# Editing a minibinder against a nematode dynein light chain

The target is dynein light chain from Panagrolaimidae.

Target sequence: MAPKVDTKPMIETSDMPKPMRDHAMRFVEPLILQQMSDDELANQLREAFDKAYGRGWNCLVGRDFGAYVQHEPRTLAFFYVDRTAVMIFKAK

Starting minibinder: MRRRRGLAVVIAPADDPDARPGDVSVFVGDDSVLEVRREGDLVVYFIYPRDDEPPTEEEKEEAERRALEALRRRR

Predicted complex (target, then binder):
Amino acid sequence: MAPKVDTKPMIETSDMPKPMRDHAMRFVEPLILQQMSDDELANQLREAFDKAYGRGWNCLVGRDFGAYVQHEPRTLAFFYVDRTAVMIFKAK
Amino acid sequence: MRRRRGLAVVIAPADDPDARPGDVSVFVGDDSVLEVRREGDLVVYFIYPRDDEPPTEEEKEEAERRALEALRRRR
């Protein structure tokens, strides 16, 4: 059987409630697989979260970065899909 | 002393020809300030609330050390 591409998200750090974190992962996974640019992905995820959960979200997308975040409790998700790192959180 | 609002520090490689540029696409909310610094082969992004006192340089330096540790542990 041919190797399958397994792009399940790998969670690096998160205190976001599971349903909300799952929302972010489900949103980005197909876009990453469709090779959406990092800029467009970050913008779209941030806008989706502003719409769904209120304003003030910050989003970062890249390949290889480290982070230390003092954020609003229960608003941080930092995960990978394939080689793409995605971090979203609310400051405050 | 008041507790400050959040401070986020993100560190990425700046110009790594083998790993493709470490440019991070960053979109911050209306209430946040984004500061960007180039430190040698690294780019450091600071994100913090606009309507509070900015973090002190000491606070930024400590957060930066933690972010650098996080970057290095991934290797």

All structures and binding changes here are computed predictions, with nothing measured in the lab.

## Strands 1 and 2 and the loop between them

Should F27Y be considered a gain-of-binding variant? Binder F27, on strand 2, rests against target D39, A42 and N43 and pairs its backbone with C59.

Prediction: no, binding is neutral. Tyrosine keeps those contacts and hydrogen bonds to D39, while binder S25 loses a bond to that residue. The two changes may cancel out.

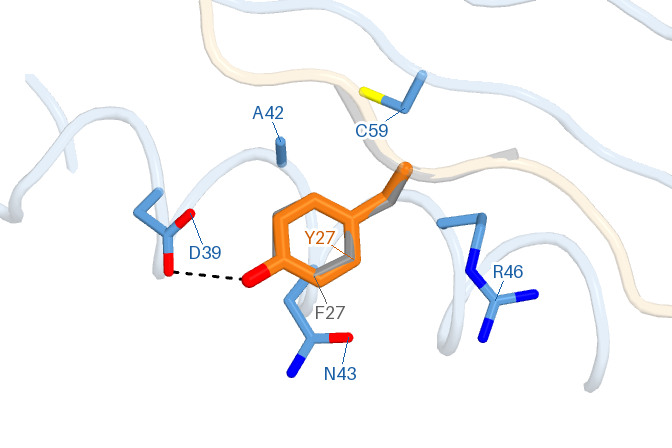
F27Y near target D39, A42, N43 and C59, with the old side chain gray, the new one orange and target residues blue. Only one of the repeated predictions is pictured each time, with dashes for its possible hydrogen bonds; the description keeps to bonds found in a majority of the models.

Quick check on I11M: gain, loss, or wash? Binder I11, on strand 1, forms a backbone hydrogen bond with target G66.

Prediction: a wash. Methionine keeps the bond and adds nothing, probably because a similarly sized side chain leaves the backbone undisturbed.

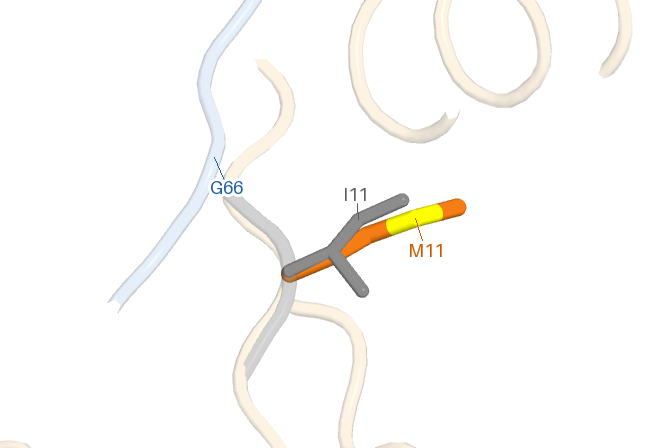
I11M beside target G66.

Would dropping D23G from the panel mean missing a better binder? Binder D23, in the loop before strand 2, only grazes target V61 and G62.

Prediction: yes, it binds better, and it joins the parent sequence. Glycine sits lightly against target G62, R63 and D64, while binder I47 and R74 lose contacts. That hardly explains the gain, though a more flexible loop, or one less negative charge near D64, might help.

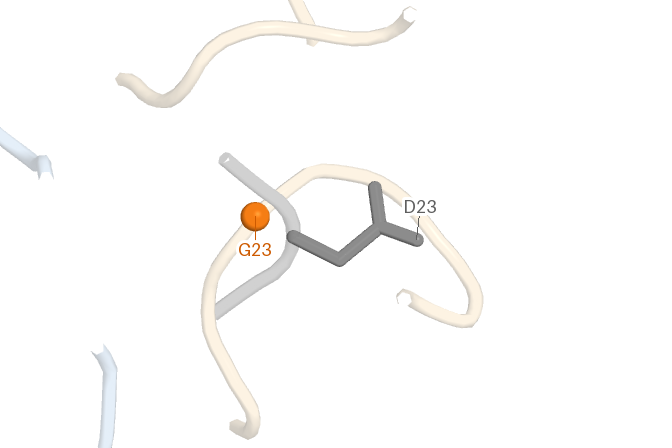
D23G, with no target residue close enough to draw.

## Strand 1 and the helix

Does V10L with T56S count as a gain-of-binding variant? Binder V10 nestles against target L60 and F65, while T56, in a loop, has no lasting target contact.

Prediction: no, it loses binding. L10 also reaches target A67, and binder R20 and R74 gain contacts. Leucine's shape may suit this hydrophobic patch less well, but the two edits cannot be separated.

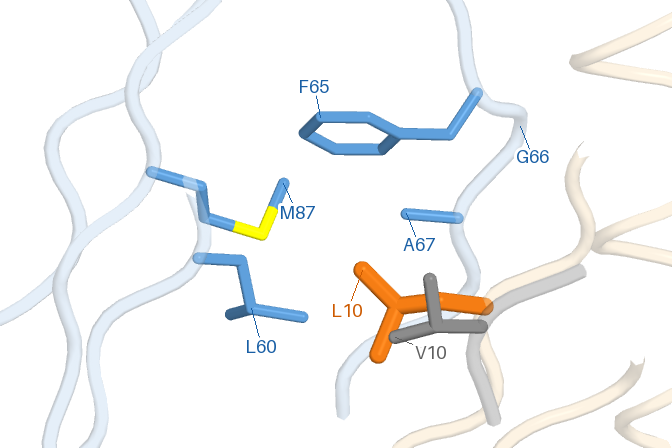
V10L among target L60, F65 and A67.

Is I11W a gain, a loss, or a wash? Binder I11 holds target G66 through its backbone alone.

Prediction: a loss. The bond survives, but binder A12 and L71 both lose their packing on target F65. Tryptophan, much bulkier than isoleucine or methionine, may push its neighbors out of place.

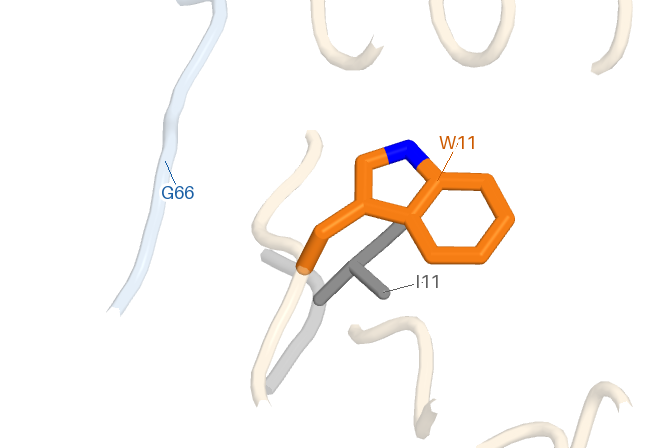
I11W beside target G66.

Would skipping L71V mean missing a better binder? Binder L71, on the helix, lies against target F65 and G66.

Prediction: no, binding declines. Valine reaches only G66, and binder A12 also loses F65, although R74 gains a bond to the F65 backbone. The shorter side chain probably leaves that aromatic residue poorly covered.

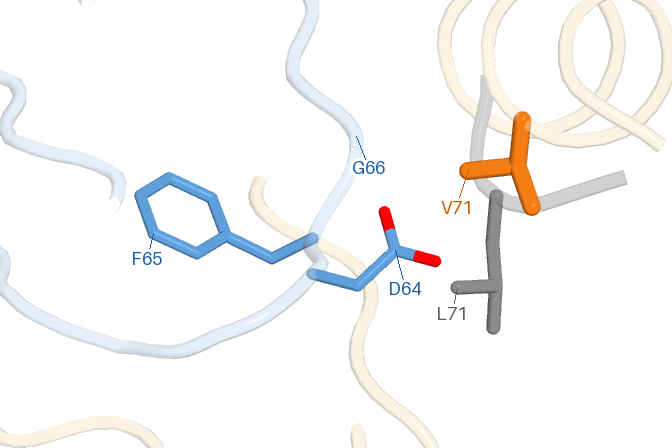
L71V near target D64, F65 and G66.

Should L7R be considered a gain-of-binding variant? Binder L7, early in strand 1, pairs its backbone with target Q70.

Prediction: no, binding is neutral. Arginine preserves the pairing, and binder R5 and G6 pick up contacts with target H71 and Q70. The backbone seems to do the work at this position.

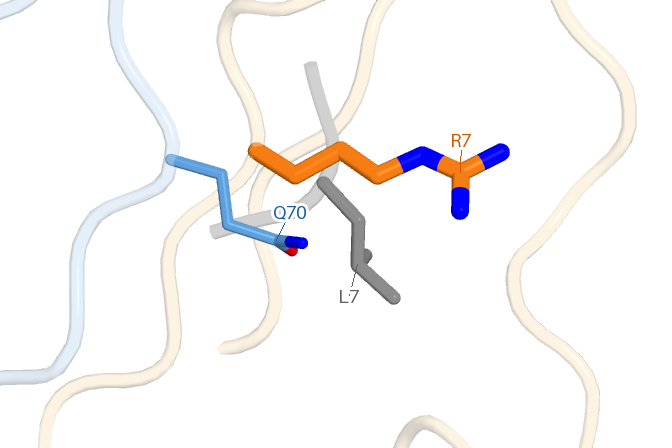
L7R beside target Q70.

## Side chains across the sheet

Gain, loss, or wash for S25I? Binder S25, on strand 2, touches target D38 and D39, hydrogen bonds to both the side chain and backbone of D39, and pairs with V61.

Prediction: a loss. Isoleucine keeps the packing and pairing but gives up both bonds to D39. A greasy group is probably a poor replacement for a hydroxyl beside two acidic residues.

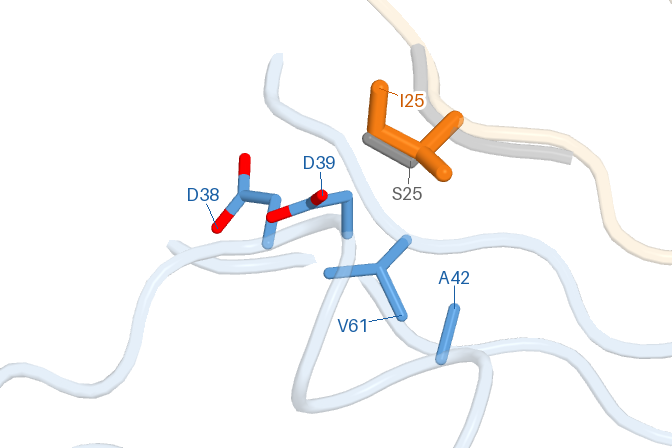
S25I near target D38, D39 and V61.

Would leaving out V10I mean missing a better binder? Binder V10 occupies the patch formed by target L60 and F65.

Prediction: no, it binds about the same. Isoleucine touches the same pair. Like valine, it branches close to the backbone, a shape that suits strands and may preserve the fit.

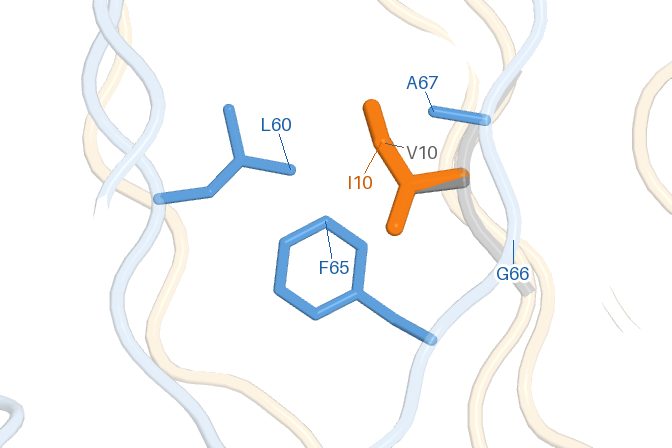
V10I against target L60 and F65.

Is S32Q a gain-of-binding variant? Binder S32, on strand 3, only brushes target N58 in the parent sequence.

Prediction: no, binding is neutral. Glutamine skims N58 and A91, apparently without settling firmly against either.

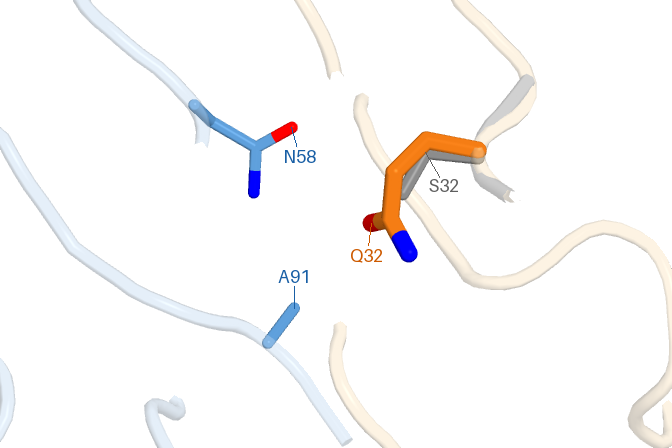
S32Q near target N58 and A91.

Quick check on V24L: gain, loss, or wash? Binder V24, on strand 2, leans on target F65.

Prediction: a wash. Leucine adds target L60 and V61, and binder I47 regains L60, but binder A12 loses F65. The extra bulk may simply redistribute the packing.

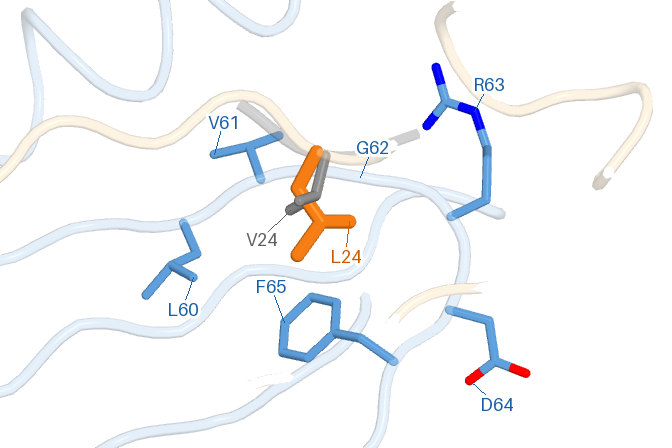
V24L among target L60, V61 and F65.

Would dropping the pair A12I and D30E mean missing a better binder? Binder A12, on strand 1, sits against target F65, while loop residue D30 has no stable contact in the parent sequence.

Prediction: no, binding declines sharply. E30 forms a salt bridge with target R55, but I12 only grazes D64 and F65, and binder P13 loses D64. Crowding at position 12 is plausible, though neither edit is tested alone.

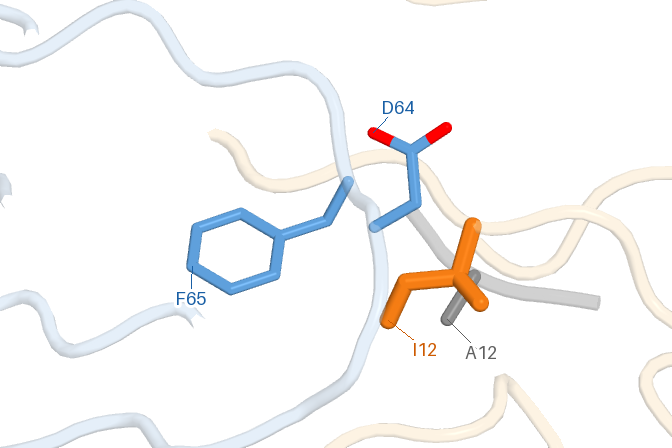
A12I beside target D64 and F65.

## The target's helix and the surrounding loops

Should F27H be considered a gain-of-binding variant? Binder F27 lies on D39, A42 and N43 of the target's helix and pairs with C59.

Prediction: yes, it gains binding, and the edit is carried forward. Histidine keeps those contacts and hydrogen bonds to both the side chain and backbone of D39. Binder S25 again loses a bond there, while binder G23 and R74 gain bonds elsewhere. Tyrosine made no bond to the D39 backbone, so the smaller polar ring may fit this surface better.

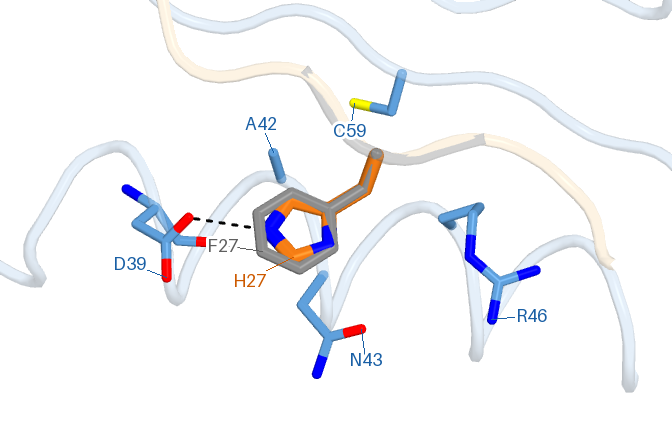
F27H near target D39, A42, N43 and C59.

Gain, loss, or wash for A19V with S32N? Binder A19, in a loop, has no persistent target contact, and S32 brushes target N58 and A91.

Prediction: a gain, and both edits enter the parent sequence. V19 still makes no steady contact, and N32 adds only a light touch on target G56. These contacts do not explain the improvement, and neither edit can take sole credit.

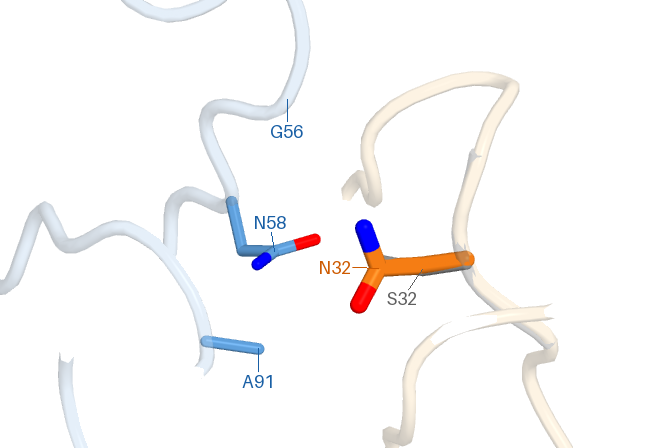
S32N near target G56, N58 and A91.

Would skipping P49T with R74L mean missing a better binder? Binder P49, on strand 4, touches target A91. Binder R74, on the helix, lies against target Y80 and hydrogen bonds to it.

Prediction: no, binding falls steeply. T49 keeps A91, but L74 only skims F65 and Y80, and binder G23 and R75 lose their links to target D64. Losing arginine's reach and hydrogen bonding is a likely cause, although replacing the rigid proline may also matter.

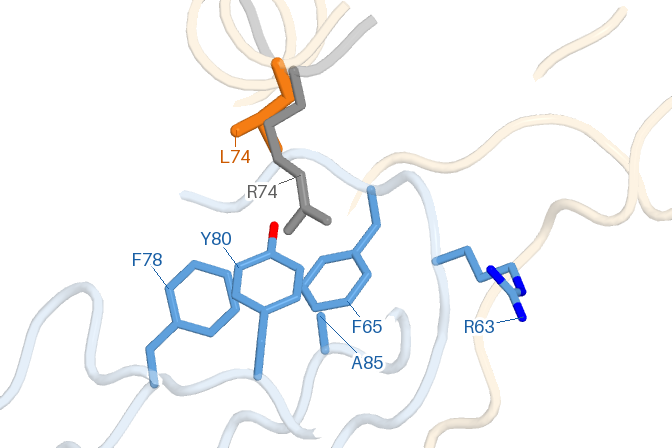
R74L near target F65, F78 and Y80.

Does G29R count as a gain-of-binding variant? Binder G29, in the loop after strand 2, uses its backbone to hydrogen bond with target W57 and N58.

Prediction: no, it loses a great deal of binding. Arginine forms a salt bridge with target D50 but lands near the positive R46 and R55. The W57 bond disappears, as does the bridge from binder D30 to R55. Crowding and repulsion probably outweigh the new attraction.

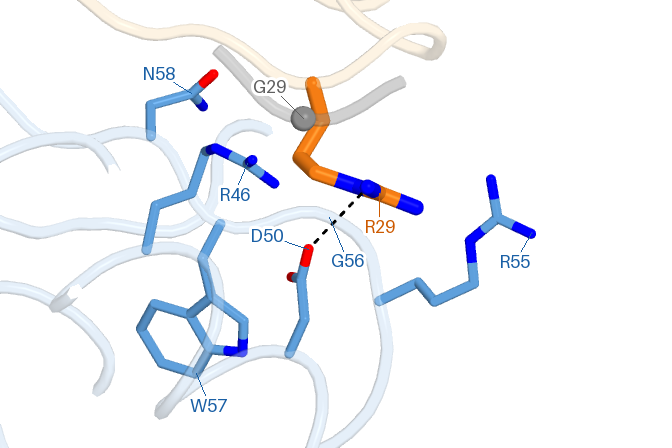
G29R among target R46, D50, R55 and W57.

## The binder's ends and the hydrophobic patch

Is R4E a gain, a loss, or a wash? Binder R4, in the N-terminal tail, has no regular partner on the target.

Prediction: a loss. Glutamate meets target K92 and forms a salt bridge, which leaves the decline unexplained. Exposed charge pairs often contribute little.

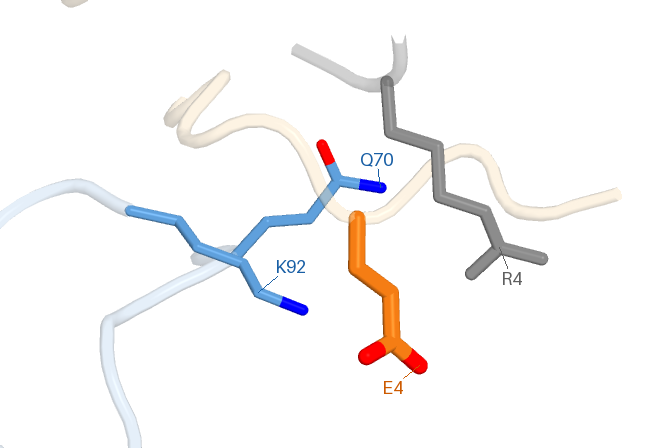
R4E near target Q70 and K92, with the old binder laid onto the new pose.

Would leaving out V26F mean missing a better binder? Binder V26, on strand 2, presses against target L60.

Prediction: no, binding drops sharply. Phenylalanine also reaches target C59 and F89, but binder H27 loses packing on D39 and G23 loses its bond to D64. The large ring may wedge the strand out of position.

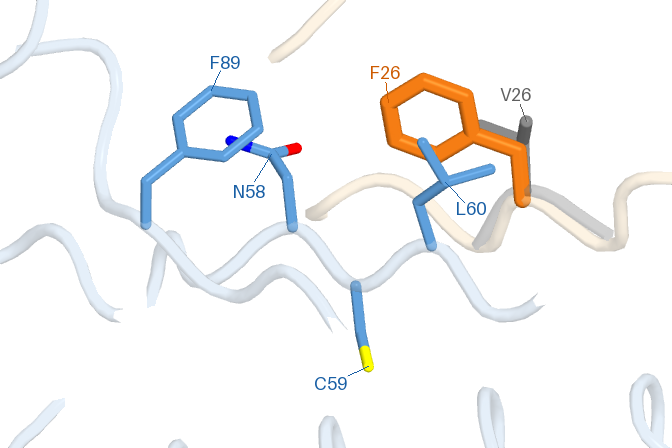
V26F among target C59, L60 and F89.

Should L71F be considered a gain-of-binding variant? Binder L71 covers target D64 and F65 in the current parent sequence.

Prediction: no, binding is neutral. Phenylalanine keeps both and adds G66, while binder R74 loses packing on target Y80. Unlike valine, it reaches F65, which may be what this position needs.

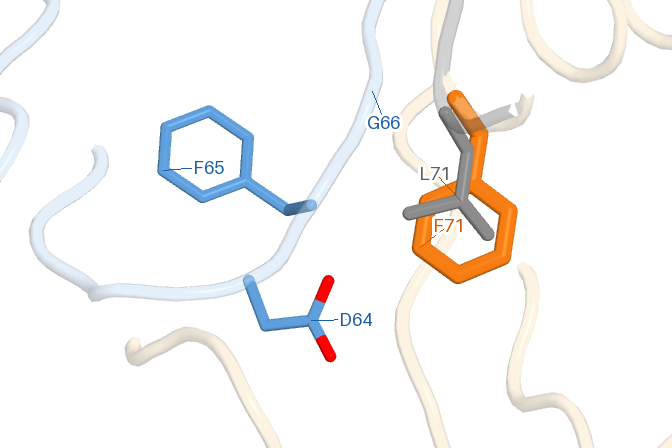
L71F against target D64, F65 and G66.

## What this target wants

The best design carries A19V, D23G, F27H and S32N. It is predicted to bind far better than the start, with a confidently modelled interface.

Final minibinder: MRRRRGLAVVIAPADDPDVRPGGVSVHVGDDNVLEVRREGDLVVYFIYPRDDEPPTEEEKEEAERRALEALRRRR

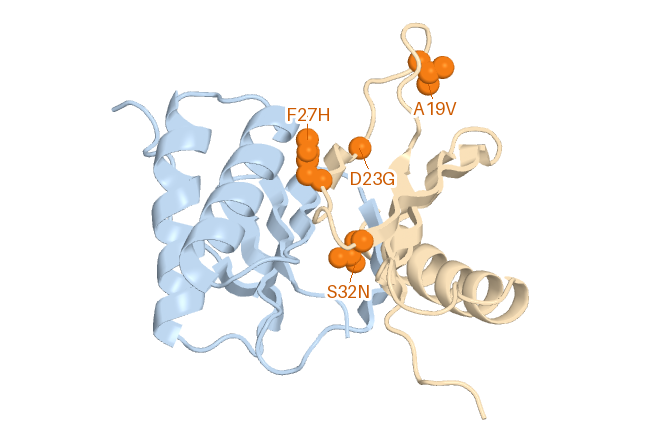
The final complex, with the target pale blue, the binder pale orange and the changed side chains as orange spheres.

The predictions favor backbone pairing along two target strands. Binder positions 7, 9 and 11 pair with target Q70, Y68 and G66, while 25, 27 and 29 pair with V61, C59 and W57. Position 7 accepts arginine, and 11 accepts methionine but not tryptophan.

Around target L60 and F65, the models prefer modest hydrophobic side chains on the binder: valine or isoleucine at 10, valine or leucine at 24, and valine at 26. Binder position 71 needs the reach of leucine or phenylalanine. Target D39 favors compact hydrogen bond donors, namely binder S25 and H27, and glycine suits binder loop positions 23 and 29. Binder A12, V19, N32 and R74 look worth keeping, though the evidence comes from paired edits.

The predictions argue against large side chains at binder positions 11, 26 and 29, a hydrophobic one at 25, a short one at 71 and glutamate at 4. New contacts alone are a poor guide, since every candidate that gains a salt bridge is predicted to bind worse.